# A nanobody against the UPF0102 protein EW093_15355

Target, UPF0102 protein EW093_15355 from Spirochaetaceae: MGSYEKGYSGESCACEYLKKKNYDIIKRNFRCRYGEVDIIIYKDGELAFVEVKTWDTLDSFDLSYVINRKKQKRITNASAVFLRDYKGEYTSIRFDVLLLKSNKTVFEYYTNIYMENGLP

Starting nanobody (VHH, 123 residues): QVQLQESGGGLVQAGGSLRLSCTTSGLTFSARPVSWFRQAPGEEREFVGAIRLATGRTDYADSVKGRFTISRDNAKNTFYLQMNSLKTEDTAVYYCAALQRPEDSSIEWTQYWGQGTQVTVSS

The two are predicted to dock like this:
């Protein structure tokens, strides 16, 4: 069998960036009936549920328009399902968006982009 | 430390007006944008509008266009949401939020949230 061609994904690029920022990668591509999360990370008592998006424009970016109600609900639903069975320590959670260029470099990283429904 | 505090919420009759304030402190790096959100009981938080600090451009959700206006007073580090022609469906907790680059990061932004102020529109 010949050489196996190595796939390079945007998610792998995002994970490398997050590891360089000293985050622990807890889970990748978590999916359930009610939603999905691309990357789940941990640092200093906080779990972060990260969405990875590709964004090529140079225009000013208003994050408020990127996240619609359905996407927010899917991410928060998936986080609730994940946390139901999670046994690790944590004191807080947050939701992040990590933007890549199409060349798979990290362009910008937005933390704490939405609050949970009524919870810290 | 970045802090945001909303004020100006209350009870108002439908058709009335109310102005919310978002007083900020600790915005020591470029902040972009400053936004208003709202959340009604049992619903997801929804975008209301935003102002881009570099250009002053404002953008609004369709449900509030023509009724709500965002402005700022740089001298007081305060952002305003002027709400006119209020409807019962505008009843919600209103939050302001600001994006700020913490410290000397070149690409990382953190969104900071206020605690919220209740707006109740009675018919």

Residues are numbered sequentially along each chain, not by an antibody convention. All structures and binding outcomes here were computed, and none was measured.

The site centered on a target strand running from Phe107 to Thr111 and the loop that follows it to Met115. The starting binder's CDR3 lay along this strand, pairing with it through backbone hydrogen bonds and also reaching the target's helical Tyr17 and Lys21. Binder framework and CDR2 residues met the target around Ser64, Tyr65, Lys73 and Met115. Each mutant was built on and compared with the incumbent, the best design up to that point.

Mutant 1. Binder Asp59 to Phe, in CDR2, left the modelled interaction about as strong as before. The aspartate had rested against target Tyr65, whereas the phenylalanine found no lasting partner. Elsewhere, the salt bridge from binder Glu108 to target Lys21 disappeared. Either these contacts mattered little individually or their loss was offset in some unseen way. The starting design remained the incumbent.

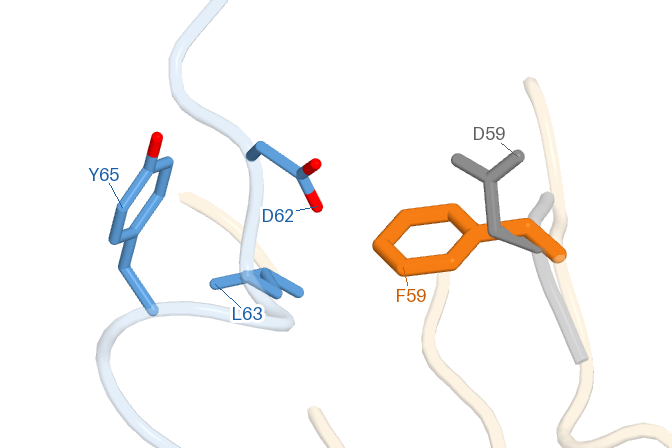
Binder Asp59 to Phe near target Asp62, Leu63 and Tyr65, with the old side chain in gray, the new one in orange and target residues in blue. Each close-up shows one of several predicted models, with close polar atoms joined by dashes; only those that persist from model to model count as bonds in the text.

Mutant 2. Binder Trp109 to Met, in CDR3, was predicted to destabilize the complex. Methionine kept the backbone hydrogen bonds to target Tyr109 and Thr111, still lay against target Tyr110, and also touched target Glu108. Since the pairing survived, the cost probably came from the side chain: a flexible thioether may cover a strand surface less well than a rigid, flat ring. Trp109 stayed.

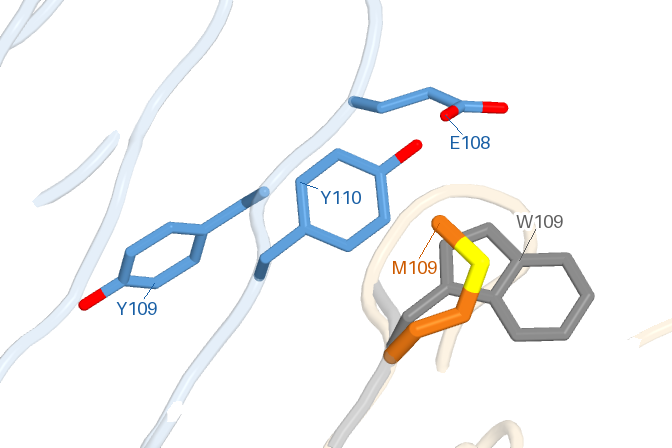
Binder Trp109 to Met beside target Glu108, Tyr109 and Tyr110.

Mutant 3. Binder Asp59 to Leu in CDR2 was combined with Leu99 to Ile and Glu108 to Phe in CDR3. The predicted effect was strongly negative. No reliable binding geometry emerged, so only the old contacts could be read: Asp59 with target Tyr65, Leu99 with target Tyr110, and Glu108 with target Lys21 and Tyr109. Removing an acid from beside a lysine was a plausible cost, but it could not be separated from the other replacements. None was kept.

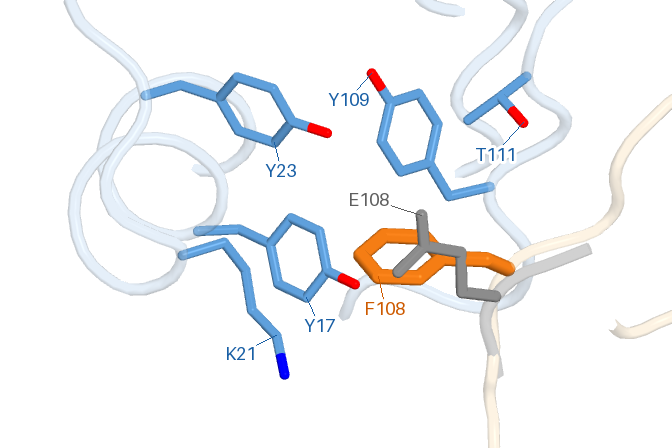
Binder Glu108 to Phe among target Tyr17, Lys21, Tyr23, Tyr109 and Thr111.

Mutant 4. With Leu99 to Ile, Ile107 to Met and Gln111 to His, all in CDR3, the nanobody was expected to be a much weaker binder. The model could not place it with confidence. In the incumbent, binder Ile107 had nestled against target Tyr17, Val106 and Phe107, and binder Gln111 against target Ile113, while both joined the backbone pairing. Reshaping these together with Leu99 may have unsettled the loop, and the mutant was dropped.

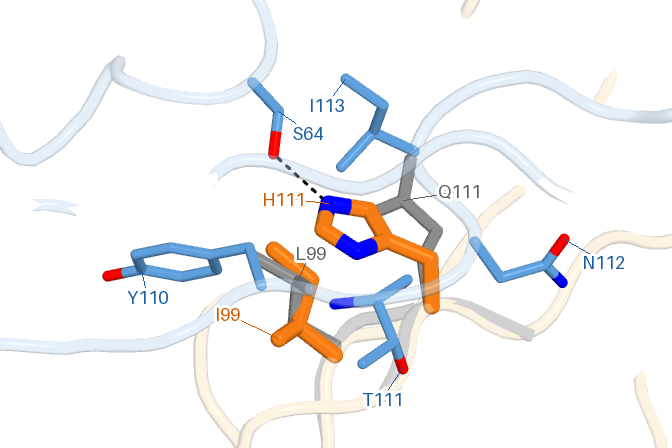
Binder Gln111 to His and Leu99 to Ile, with target Ser64, Tyr110, Thr111, Asn112 and Ile113.

Mutant 5. Binder Ala50 to Ile in CDR2, with Leu99 to Gly and Glu108 to Tyr in CDR3, was heavily disfavored by the calculation. The complex had no trustworthy arrangement. Ala50 had made no regular target contact, but glycine removed the side chain that had met target Tyr110, and tyrosine removed the charge that had faced target Lys21. Any of the replacements could have contributed, and the incumbent stood.

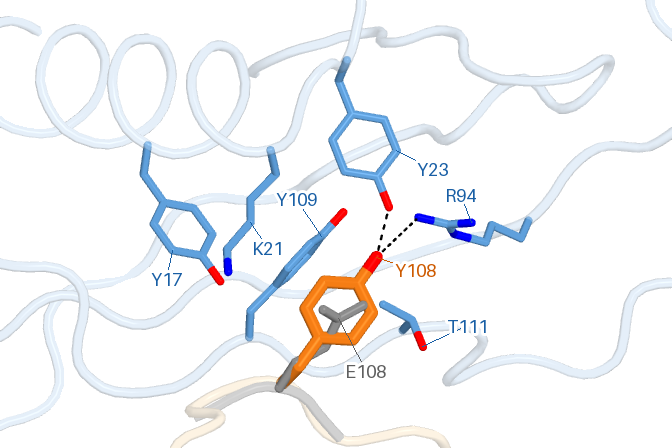
Binder Glu108 to Tyr, with target Tyr17, Lys21, Tyr23, Arg94, Tyr109 and Thr111.

Mutant 6. Binder Asp59 to Gln in CDR2 accompanied Leu99 to Val and Trp109 to Leu in CDR3. The modelled interaction became much weaker, and its geometry was unresolved. Leu99 and Trp109 had both leaned on target Tyr110, so shrinking them together may have left that ring poorly covered. With no dependable structure, this remained a conjecture. The replacements were discarded.

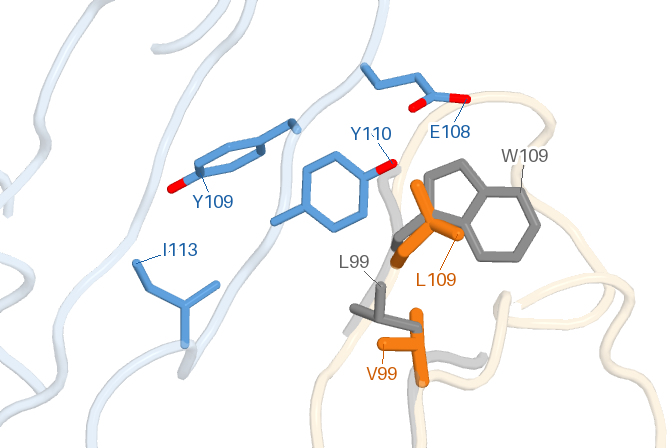
Binder Trp109 to Leu and Leu99 to Val near target Glu108, Tyr109, Tyr110 and Ile113.

Mutant 7. Binder Arg52 to His in CDR2, together with Ile107 to Phe and Gln111 to Ser in CDR3, was predicted to destabilize the complex severely. No credible docking was obtained. Arg52 had only grazed target Ser60, whereas the other two positions held the ends of the paired segment. More bulk near target Tyr17 or less near target Ile113 might have been responsible. Nothing was carried forward.

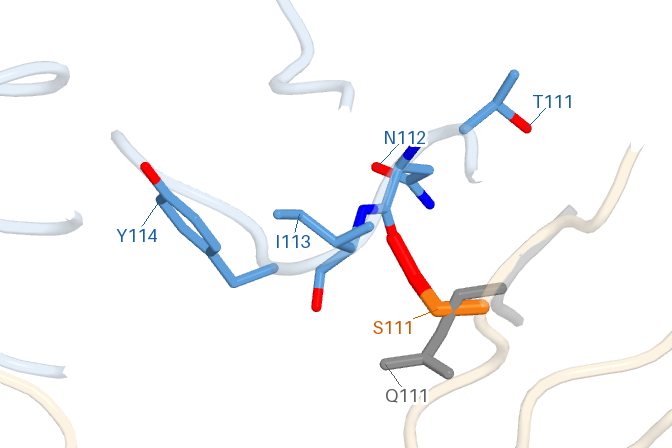
Binder Gln111 to Ser alongside target Thr111, Asn112, Ile113 and Tyr114.

Mutant 8. For binder Thr110 to Val, in CDR3, the predicted effect was large and negative. The threonine had formed a hydrogen bond with target Thr111, and the mutant could no longer be positioned reliably. Valine is nearly the same shape as threonine but has a methyl group in place of the hydroxyl. The comparison therefore suggested that the hydroxyl helped anchor the paired segment, and Thr110 was retained.

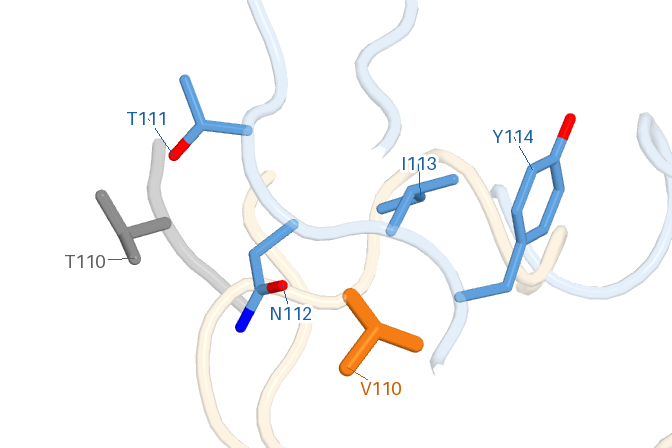
Binder Thr110 to Val, laid onto the earlier design's pose, with target Thr111, Asn112, Ile113 and Tyr114.

Mutant 9. Binder Pro33 to Ala in CDR1, with Trp109 to Tyr and Gln111 to Phe in CDR3, was predicted to stabilize the complex. Position 33 had no persistent target contact before or after. The new tyrosine preserved the backbone pairing and lay over target Glu108 and Tyr110. The phenylalanine kept the glutamine's backbone bonds and its contact with target Ile113, and extended to target Leu63, Ile67, Tyr110 and Asn112. Elsewhere, binder Arg32 gained a hydrogen bond to target Tyr110, binder Phe47 met target Leu63, and binder Leu99 met target Phe61. Filling a largely hydrophobic hollow with a ring was an attractive explanation, although no replacement was isolated. This mutant became the incumbent.

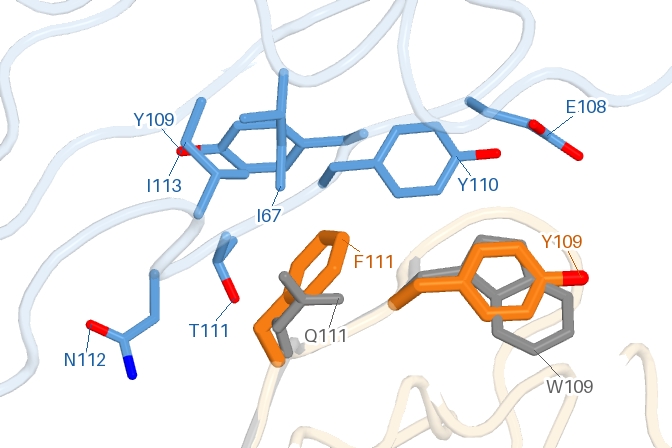
Binder Gln111 to Phe and Trp109 to Tyr, with target Ile67 and the stretch from Glu108 to Ile113.

Mutant 10. Binder Arg32 to Lys in CDR1, Arg52 to Val in CDR2 and Ile107 to Ser in CDR3 together weakened the modelled interaction. Lysine reproduced the arginine's contacts with target Phe61, Glu108 and Tyr110, and valine still touched target Phe61. Serine formed hydrogen bonds to target Tyr17 and Lys21, but gave up the isoleucine's packing against target Tyr17 and Phe107 and its backbone bond to target Tyr109. That trade seemed the likeliest cost, though it was not tested alone. The incumbent was unchanged.

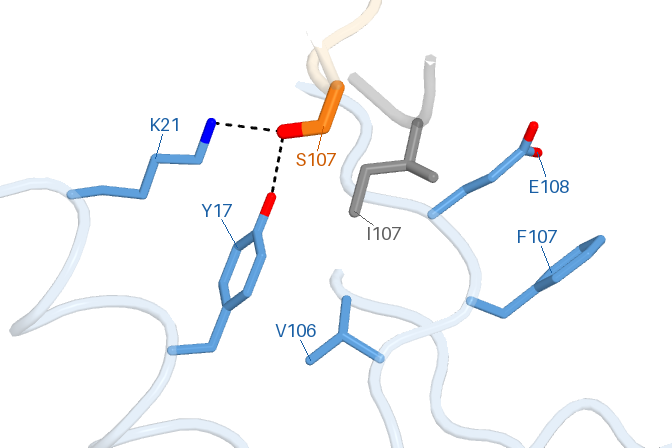
Binder Ile107 to Ser among target Tyr17, Lys21, Val106, Phe107 and Glu108.

Mutant 11. Binder Thr28 to Ser in CDR1, with Pro102 to Phe and Glu103 to Gly in CDR3, was favored by the calculation. None of these positions held a stable target contact in either structure. However, binder Thr110 gained a hydrogen bond to the backbone of target Thr111, and framework Trp113 of the binder reached target Ile67. Removing a proline and adding a glycine may have let CDR3 settle more closely, but the contacts offered no direct explanation. All three replacements entered the incumbent.

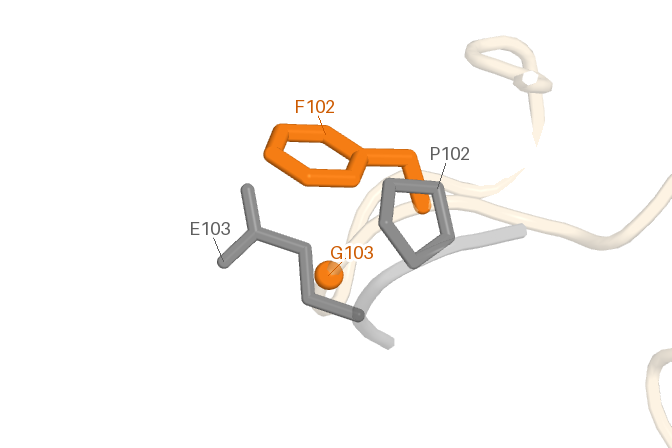
Binder Pro102 to Phe and Glu103 to Gly, with no target residue near enough to be drawn.

Mutant 12. Binder Arg52 to Tyr in CDR2, with Ile107 to Phe and Phe111 to Ile in CDR3, gave what was expected to be a weaker binder. Tyr52 exchanged the arginine's hydrogen bond to the backbone of target Phe61 for one to that of Leu63. The ring at binder position 107 lost contact with target Phe107, and the smaller Ile111 no longer reached target Leu63, Tyr110 or Asn112. Binder Glu46 also lost its salt bridge to target Arg69, and binder Asp59 came close to the like-charged target Asp62. Poorer filling and poorer charge matching may both have counted. The mutant was set aside.

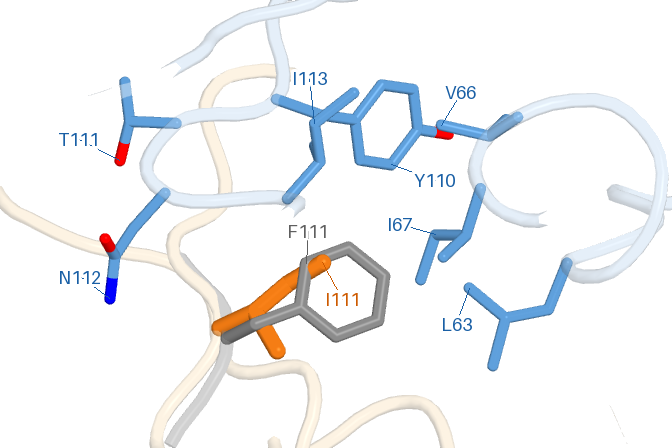
Binder Phe111 to Ile, with target Leu63, Val66, Ile67, Tyr110, Asn112 and Ile113.

Mutant 13. When binder Arg32 to Asn in CDR1 was joined by Ser105 to Asn and Phe111 to Trp in CDR3, the predicted effect was negative. The short, neutral Asn32 lost the arginine's contacts with target Phe61, Glu108 and Tyr110, and Asn105 lost a glancing contact with target Lys21. Trp111 kept the backbone bonds but no longer packed against target Leu63, Ile67 or Tyr110, as though too large for the hollow. The salt bridge from binder Glu46 to target Arg69 also vanished. These losses could not be weighed separately, and the incumbent held.

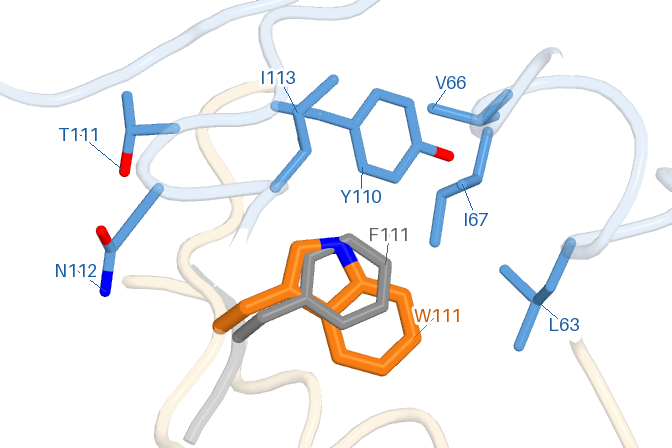
Binder Phe111 to Trp, with target Leu63, Val66, Ile67, Tyr110, Asn112 and Ile113.

Mutant 14. Binder Ser106 to Gly, in CDR3, strengthened the modelled interaction. Neither residue engaged the target consistently, but the neighboring binder Ser105 gained a hydrogen bond to target Lys21. Glycine permits backbone angles that are difficult for other residues, so it may have eased the turn into the paired segment. The replacement was carried forward.

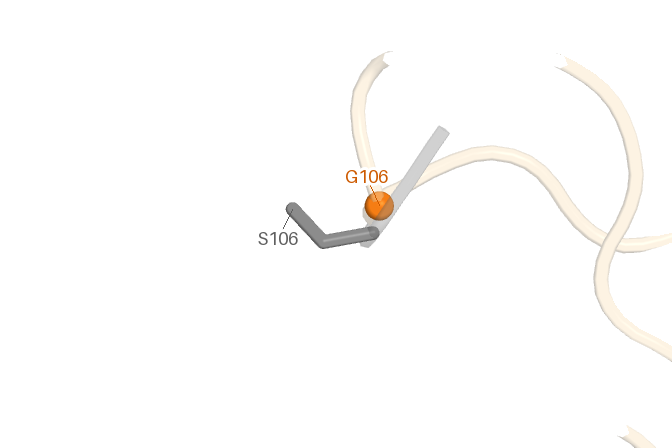
Binder Ser106 to Gly, with no target residue within drawing range.

Mutant 15. Binder Glu108 to Tyr, in CDR3, was strongly disfavored by the calculation. The glutamate had formed a salt bridge with target Lys21 and a hydrogen bond with target Tyr17. Tyrosine bonded to target Tyr23 instead and lay against target Tyr109 and Thr111. Binder Ser105 lost its bond to Lys21, and contacts that the incumbent had by then acquired, from binder Phe102 to target Thr111 and binder Ile107 to target Glu108, were also missing. Because mutant 1 had tolerated loss of the salt bridge, the cost probably reflected this wider disturbance by a bulky, neutral ring. That reading also fitted mutants 3 and 5. Glu108 stayed.

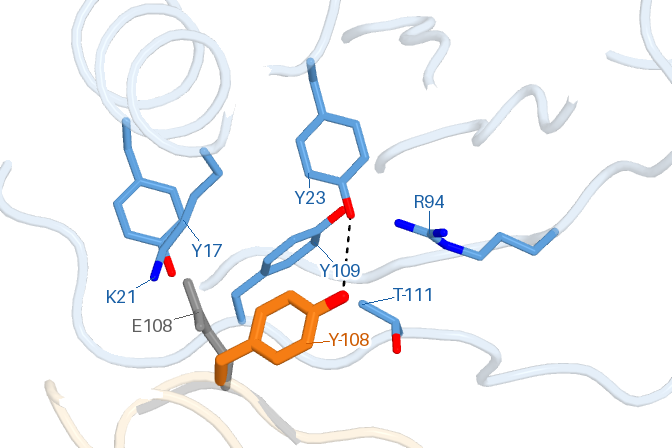
Binder Glu108 to Tyr amid target Tyr17, Lys21, Tyr23, Arg94, Tyr109 and Thr111.

Mutant 16. Binder Arg32 to Tyr, in CDR1, was predicted to destabilize the complex. The ring still touched target Phe61, but the salt bridge to target Glu108 and the hydrogen bond to target Tyr110 were gone. Binder Ala33 and Leu99 also parted from target Phe61, and binder Ile107 from target Tyr17. The position appeared to suit a long, positive side chain, in keeping with lysine having preserved its contacts and asparagine having lost them. Arg32 was retained.

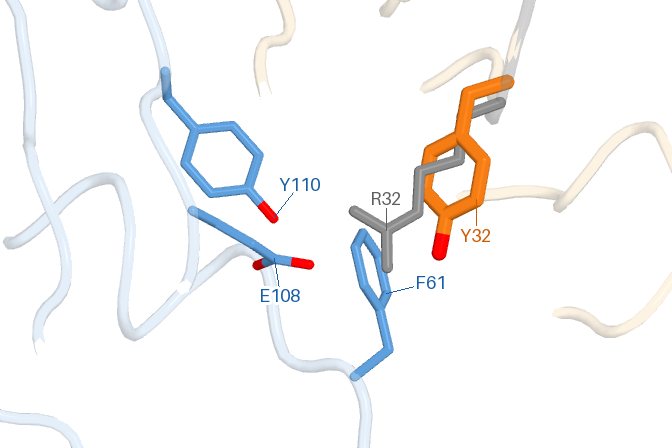
Binder Arg32 to Tyr facing target Phe61, Glu108 and Tyr110.

Mutant 17. Binder Tyr109 to Phe, in CDR3, made no appreciable difference to predicted binding. Phenylalanine kept the packing against target Glu108 and Tyr110 and the backbone pairing, which suggested that the ring mattered more than its hydroxyl. Binder Arg45 gained a backbone hydrogen bond with target Gln72, while the contacts of binder Ser105 with target Lys21 and binder Ile107 with target Tyr17 lapsed without evident net cost. The incumbent kept its tyrosine.

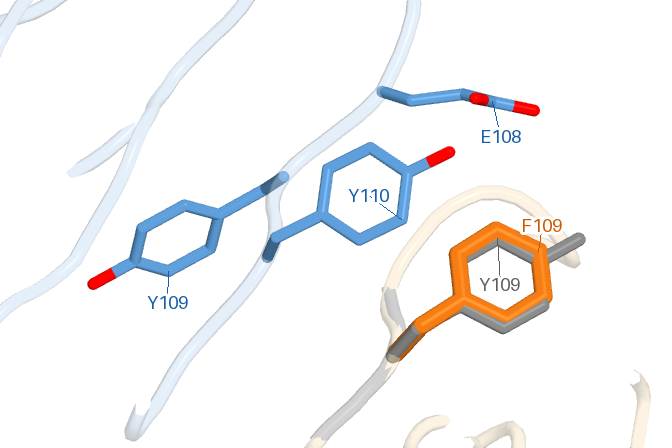
Binder Tyr109 to Phe beside target Glu108, Tyr109 and Tyr110.

The best design overall was mutant 14, which carried Thr28 to Ser, Pro33 to Ala, Pro102 to Phe, Glu103 to Gly, Ser106 to Gly, Trp109 to Tyr and Gln111 to Phe. It was expected to be a much stronger binder than the starting nanobody, and its interface was modelled with confidence.

Final sequence: QVQLQESGGGLVQAGGSLRLSCTTSGLSFSARAVSWFRQAPGEEREFVGAIRLATGRTDYADSVKGRFTISRDNAKNTFYLQMNSLKTEDTAVYYCAALQRFGDSGIEYTFYWGQGTQVTVSS

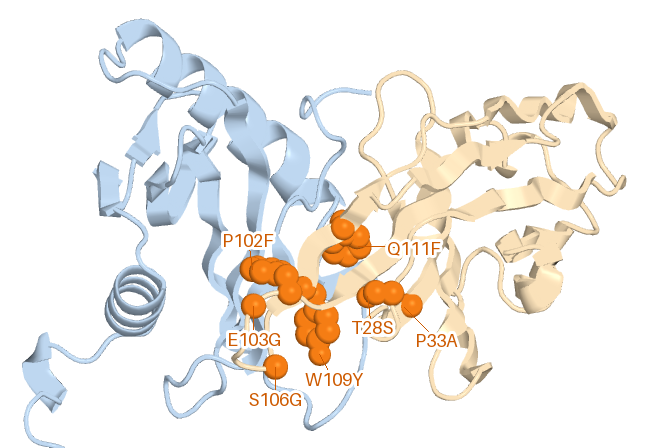
The whole final complex, with the target in pale blue, the binder in pale orange and side chains that differ from the start as orange spheres.

For this target, the predictions favored a CDR3 whose residues 107 to 111 paired with the exposed strand. Single replacements supported glutamate at binder position 108, facing target Tyr17 and Lys21; an aromatic ring at 109, against target Tyr110; and threonine at 110, bonded to target Thr111. They also supported arginine at binder position 32, opposite target Glu108, and glycine at 106, just before the paired segment.

On the less direct evidence of combined replacements, the predictions favored isoleucine at binder position 107, near target Val106 and Phe107, and phenylalanine at 111, among target Leu63, Ile67 and Ile113. Binder Leu99 was replaced only in mutants that fared very poorly, and never alone. The framework completed the modelled interface, with binder Trp113 against target Ile67 and Ile113 to Met115, and binder Glu46 paired with target Arg69.

The calculations argued against tyrosine in place of the charges at binder positions 32 and 108, methionine at 109, and loss of the hydroxyl at 110. More tentatively, they disfavored a small polar or bulky aromatic residue at binder position 107, and side chains smaller or larger than phenylalanine at 111.